The starting design was a 126-residue nanobody that sat with its CDR3 loop stretched along a strand of its target, a DUF971 domain-containing protein from a Chloroflexota bacterium.

Target sequence: MSEERPRPVQIAVYRRSRVMRVGWSDEHESEHPWEHLRWNCPCAECQGEMGVPGRLRFTERLTEDQTSMVDAVEVGRYAVQPIWQDGHSTGIYSFDLLRRLCQCPECRSAAATGP

Starting binder sequence: QVQLQESGGGLVAAGGSLRLSCAASGNIFGIIDEGWYRQAPGKERELVASITSYGRTDYADSVKGRFTISRDNAKNTVYLAMASLKPEDTAVYYCAAIKFDGSSLIIMVDDEYDYWGQGTQVTVSS

The two are predicted to dock like this:
Amino acid sequence: MSEERPRPVQIAVYRRSRVMRVGWSDEHESEHPWEHLRWNCPCAECQGEMGVPGRLRFTERLTEDQTSMVDAVEVGRYAVQPIWQDGHSTGIYSFDLLRRLCQCPECRSAAATGP
Amino acid sequence: QVQLQESGGGLVAAGGSLRLSCAASGNIFGIIDEGWYRQAPGKERELVASITSYGRTDYADSVKGRFTISRDNAKNTVYLAMASLKPEDTAVYYCAAIKFDGSSLIIMVDDEYDYWGQGTQVTVSS
């Protein structure tokens, strides 16, 4: 019947493909290219807050080090915290955020067909 | 434990075709990524093609457009269809798999696969 929210049952971070893939309790598998995650980093430095624009607003390109994930840790059973090669680790991606950011073909198609 | 068994290798003339099969058996729950590797004499083993549980495929540049990886989930079998074969494709071909064991929510996946078949010889004559 009605379920509350899908939750991750596995998260695999692929070093060669440079992608995070998440298996969900509703049997969906989400895909998150590392660069896409970094562009959507939710931390205050990246996105800005309280009238101060974030650093990503002024960024034309991300470097390889900025988009190289060296580790990831679970936060409070509700989020993932990637650790990037450039030393950045302030982004806490809630599982709800990860689900919304999915870049698999199915999810990209659903997002594009807004009518 | 997972057992992987390759079949379909053999001798073929240049320009010819072969289809390799990799049947998985045993405790196959949790396989998330499968691939084909090859190793020619005196060379390091190299990734040829891979396929994930949701169907994403990747190919080495040297085989793009000639090789196709696919999976039949009902048979737990991964295929490598090889066309326009060249003498440089001569190698032992190995099937490999990554299995998620479920002990940790987040795993870092290295470029090395955990389970391997015994290999099947492909020889392309000129």

Every structure here, and every gain, loss or tie in binding, was computed rather than measured. Residues are numbered sequentially along each chain, not by an antibody scheme.

Binder L105, I107 and V109 formed backbone hydrogen bonds with target I11, V13 and R15, much as neighbouring strands pair in a sheet. Between them, binder I106 and M108 reached toward a second target strand, around D71 to E74. Binder D110 formed a salt bridge with target R15, while CDR2 met target R21, E29 and E31. Each mutant was compared with its parent, the best design up to that point.

The read on V109I was a probable gain in predicted affinity. Isoleucine kept valine's backbone bonds to target V13 and R15 and its packing against Y14. Both are β-branched and suit a strand, so the extra carbon may simply have improved the fit. Binder I32 and T52 also picked up target Q10 and E29, respectively. This mutant became the parent.

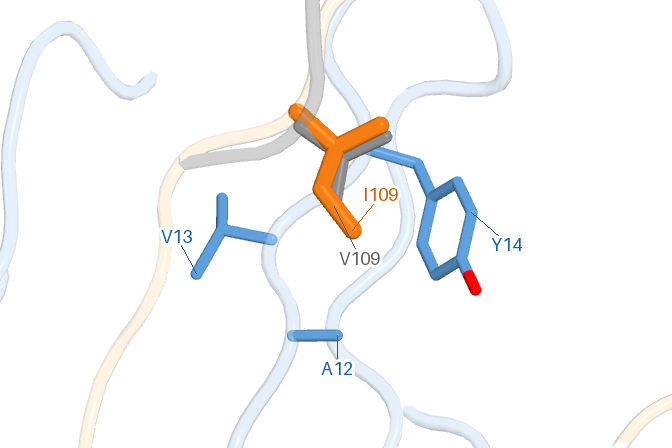
V109I beside target A12, V13 and Y14, with the old side chain gray, the new one orange and target residues blue. Dashes in these pictures mark polar contacts in a single prediction; some don't hold up in repeat predictions, and the text doesn't count them.

What I98L+F100W+D110E did, basically, was sharply reduce predicted binding. In the parent, binder F100 rested on target Q10, binder D110 only grazed target R15, and binder I98 had no stable partner. The mutant could not be placed reliably, so there were no new contacts to show which mutation was responsible.

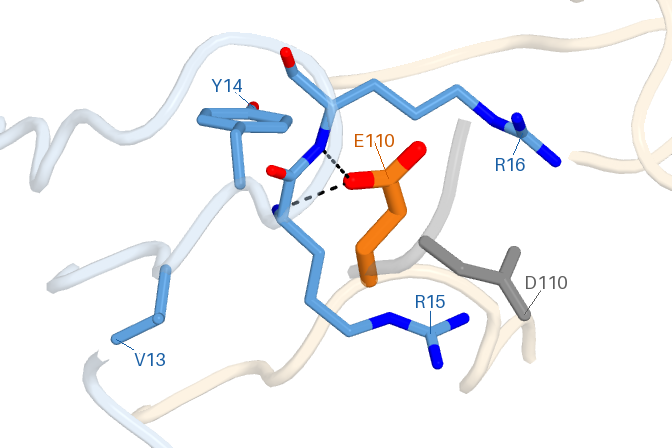
D110E with target V13, Y14, R15 and R16.

By the model's reckoning, I106E was a far weaker binder than the parent. The isoleucine had nestled among target I11, A72, V73, E74 and V80, and the mutant had no dependable pose. Glutamate probably paid twice, by burying a charge in a mostly hydrophobic patch and by approaching the like charge of target E74.

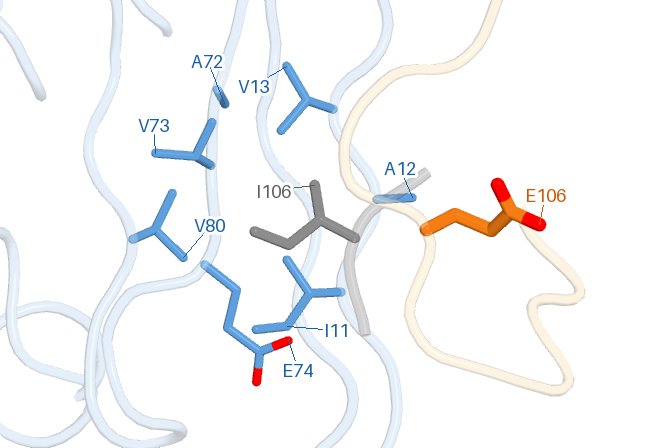
I106E among target I11, A72, V73, E74 and V80.

As far as modelled binding went, Y54F+S104G+I107E+M108F was beneficial. Binder F108 kept methionine's contacts with target V13, R15 and D71 and added M69, V70 and A72, suggesting that the ring filled this site better. Binder F54 traded target H28 for Q10. Binder E107 lost the packing against target A12 but held its backbone bonds, and position 104 stayed out of contact. No mutation could be credited alone, and all four were carried forward.

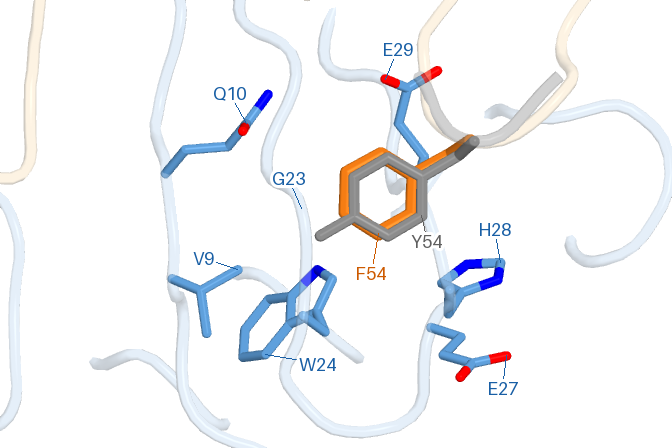
Y54F near target Q10, G23, E27, H28 and E29.

On the matter of F108Y+D111S, predicted binding suffered badly. Binder Y108 gained hydrogen bonds to target D71 and the A72 backbone, but no longer packed against M69, V70 or A72. Binder S111 gave up all of aspartate's contacts, including hydrogen bonds to the backbone of target R15, R16 and S17. The new polar bonds apparently could not repay these losses.

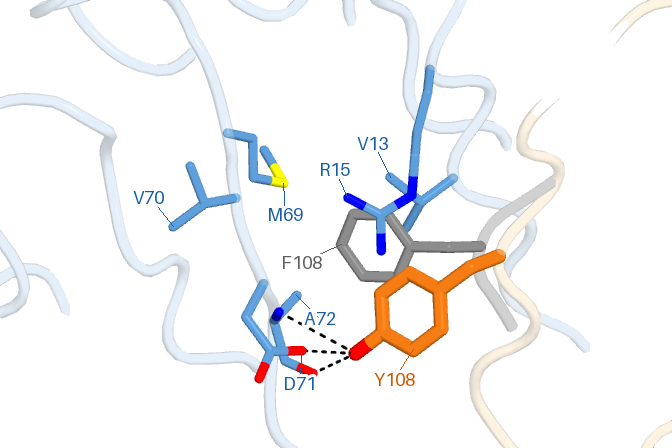
F108Y with target V13, R15 and M69 through A72.

The read on F108L+I109A was a large loss in predicted affinity. Of the ring's target partners, binder L108 reached only V13 and R15. Binder A109 kept its backbone bonds but lost target Y14. The strand pairing survived, which suggested that it needed side-chain packing around it to be effective.

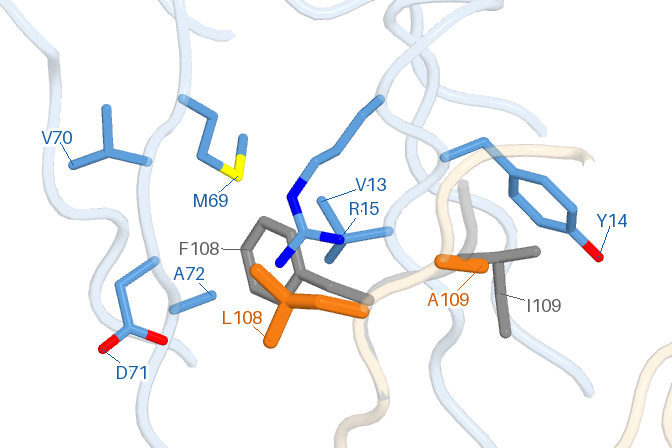
F108L+I109A with target V13 through R15 and M69 through A72.

What D58G+D101R did was boost computed binding, and both mutations joined the parent. Neither binder position had steady contact with the target before or after, so the contacts did not explain the gain.

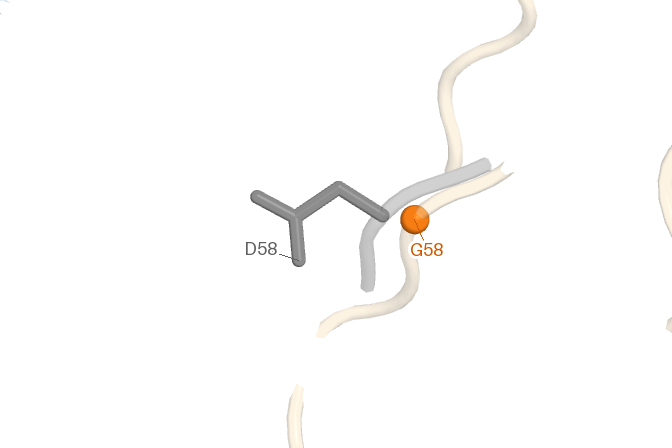
D58G, with no target residue near enough to be drawn.

By the model's reckoning, D33Y+E107W bound much more weakly than the parent. Binder D33 had brushed target Y14 and R21, while binder E107 had paired through its backbone with target I11 and V13. The large rings may have crowded the interface, but there was no trustworthy pose to check this against.

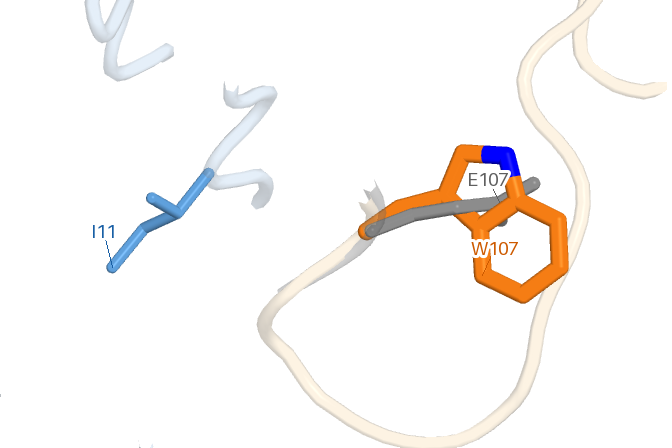
E107W next to target I11.

For predicted binding, D33M+F54Y was strongly detrimental. The nanobody shifted: binder Y54 lay against target E31 and P33, away from phenylalanine's site on Q10, G23, E27 and E29, and binder M33 met target S17. Binder T52 also lost its hydrogen bond to target E29. The displacement of CDR2 plausibly mattered, though either mutation could have caused it.

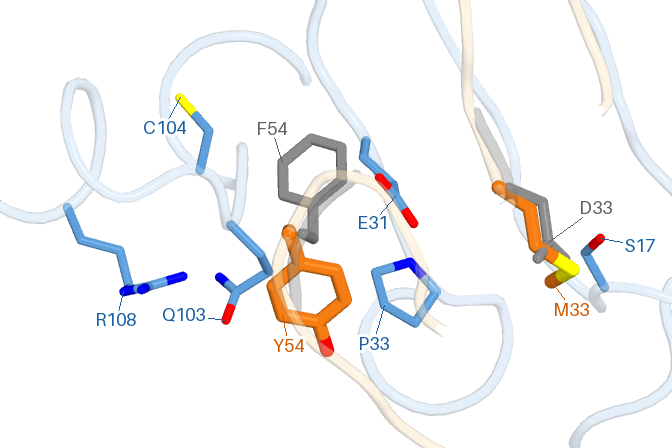
F54Y and D33M, with the old binder laid onto the new pose, near target S17, E31 and P33.

With F54M+L105F+F108V, modelled binding suffered heavily, and no convincing complex emerged. Three packing residues had changed together. Valine was probably too short to cover the site of binder F108, and a rigid ring may not have fitted where binder L105 lay against target P8 through I11 and E74.

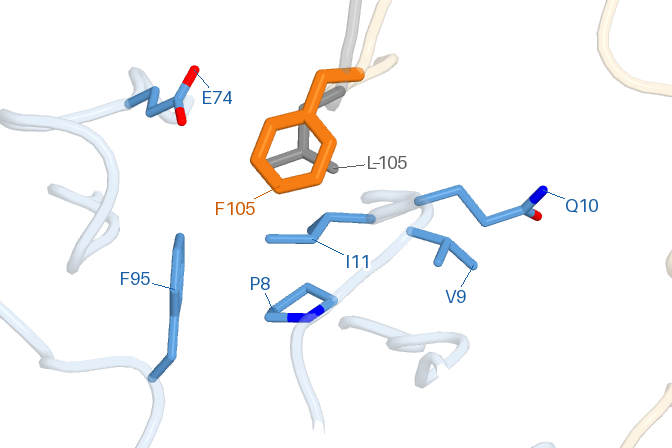
L105F with target P8 through I11, E74 and F95.

The read on F100L+I109R was a probable loss in computed affinity. Binder L100 still touched target Q10 and A12, and binder R109 kept the backbone bonds and the packing against target Y14. The cost may have been indirect, since binder F54 lost target Q10 and binder F108 lost target R15. Placing another positive charge near that arginine could also have contributed.

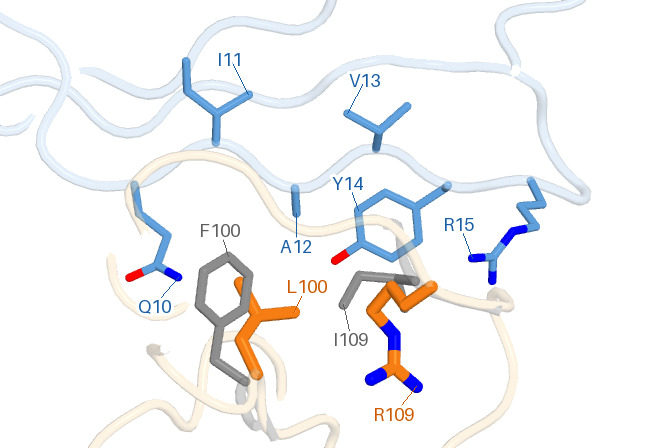
I109R and F100L along target Q10 through R15.

What G102S did, basically, was leave predicted binding about as it was. Neither glycine nor serine engaged the target. Binder D33 gained a hydrogen bond to target Y14 and binder L105 reached target F95, a reminder that extra contacts need not make a better design. The parent was retained.

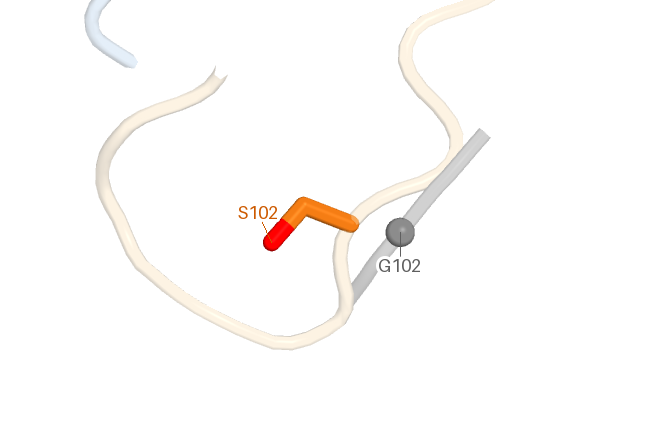
G102S, with no target residue within drawing range.

By the model's reckoning, F100I+L105G+I106Q was a far weaker binder than the parent. It had no reliable pose. Glycine removed the leucine side chain that had covered target P8 through I11, and glutamine put a polar amide at the position facing target I11, V73 and V80. As with I106E, lost hydrophobic packing was a likely cause, although F100I could have shared the blame.

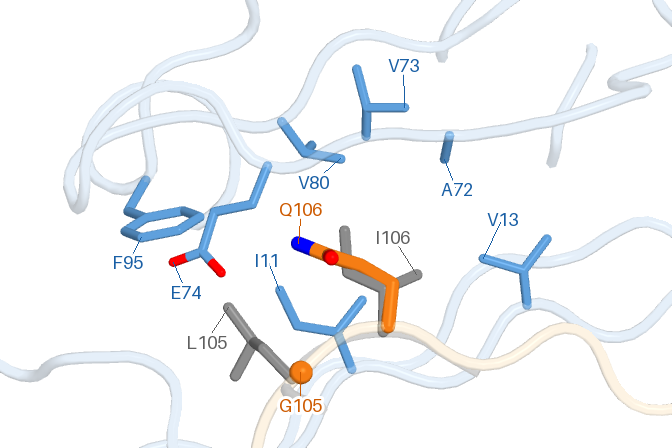
I106Q and L105G with target I11, A72 through E74, V80 and F95.

As far as predicted binding went, I28T+G102S+Y113F was beneficial, and it became the parent. None of these positions contacted the target steadily, before or after. Binder D33 packed against and hydrogen-bonded to target Y14, and binder L105 reached target F95. G102S alone had produced most of this without a gain, so I28T or Y113F was probably involved, for reasons the contacts left unclear.

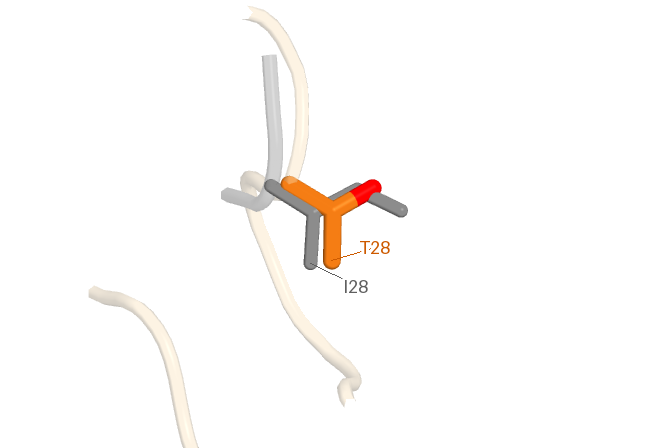
I28T, with no target residue close enough to show.

On the matter of S53D+F54L+F100M, computed binding suffered greatly. Binder S53 had merely skimmed target Q10, whereas aspartate brought a negative charge close to target E29. Binder L54 kept target E29 but lost G23, E27 and H28, and binder M100 lost target A12. Repulsion and thinner packing probably added up.

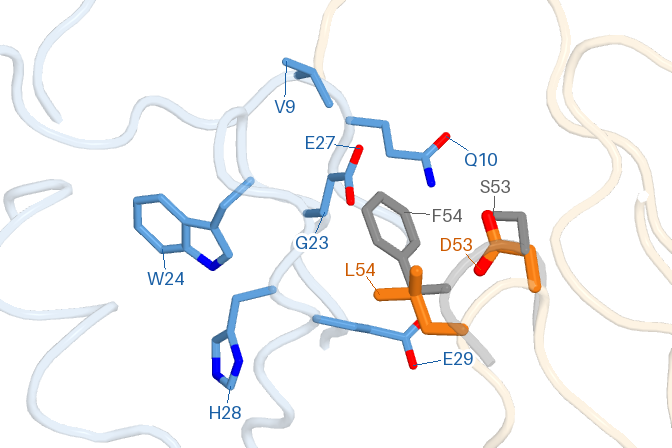
F54L and S53D near target Q10, G23 and E27 through E29.

The read on S53T+F108W+I109P was a steep loss in expected affinity, with no credible pose. Proline lacks the backbone NH used in strand pairing, so it probably disrupted the bonding of binder position 109 to target V13 and R15. Tryptophan may also have been too large for the site of binder F108, but neither effect was isolated.

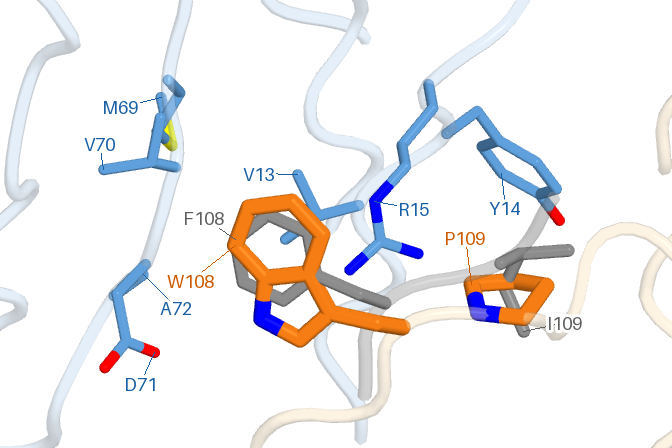
F108W and I109P with target V13 through R15 and M69 through A72.

What I32L+T52N+L105Y+D111I did was severely reduce modelled binding. The mutant's placement was too uncertain to assign contacts. Isoleucine could not have reproduced the side-chain hydrogen bonding of binder D111 at the target's R15 to S17 loop. The snug fit of binder L105 and the bond from binder T52 to target E29 were also at risk.

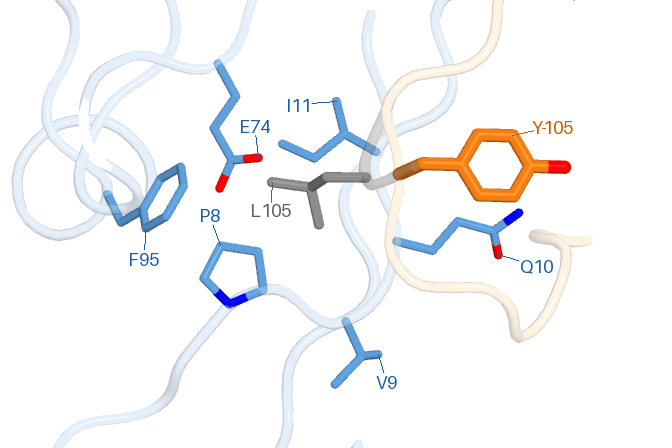
L105Y beside target P8 through I11, E74 and F95.

By the model's reckoning, F54Y+R101D+E107G+I109V bound far less well than the parent. Yet the backbone bonds at binder positions 107 and 109 persisted, and 101 remained out of contact. Binder Y54 lost target H28, and binder D33 lost a salt bridge to target R21. These modest changes hardly explained so large a drop. Glycine may have loosened the strand, and I109V undid an earlier gain.

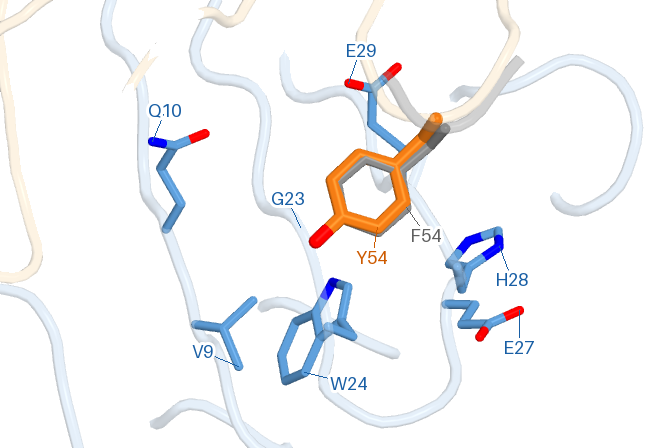
F54Y with target Q10, G23 and E27 through E29.

The best design overall carried I28T+Y54F+D58G+D101R+G102S+S104G+I107E+M108F+V109I+Y113F. It was predicted to bind far better than the starting design, with moderate confidence in the modelled interface.

Final binder sequence: QVQLQESGGGLVAAGGSLRLSCAASGNTFGIIDEGWYRQAPGKERELVASITSFGRTGYADSVKGRFTISRDNAKNTVYLAMASLKPEDTAVYYCAAIKFRSSGLIEFIDDEFDYWGQGTQVTVSS

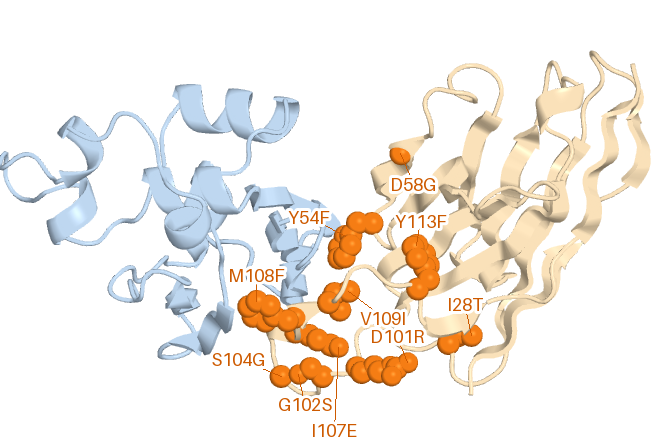
The whole final complex, with the target pale blue, the binder pale orange and side chains that differ from the start as orange spheres.

Above all, the predictions favored a CDR3 strand paired through binder positions 105, 107 and 109 with target I11, V13 and R15, supported by well-fitted hydrophobic side chains. That meant leucine at binder 105, isoleucine at 106 against target I11, V73 and V80, phenylalanine at 108 reaching target M69 through A72, and isoleucine at 109 against target Y14. Binder position 107 acted mainly through its backbone and accepted glutamate.

Around that core, they favored binder D110 and D111 at the target's R15 to S17 loop, binder D33 at target Y14 and R21, binder T52 at target E29, and phenylalanines for packing at binder 54 and 100. Some predicted gains also came from positions with no steady target contact.

The clearest thing to avoid was a negative charge at binder 106. The other warnings came from combined mutations and were less certain: proline or glycine within the paired strand, aromatic rings at 105, replacing the phenylalanines at 54, 100 or 108, losing the aspartate at 111, and placing an acid at binder 53 beside target E29.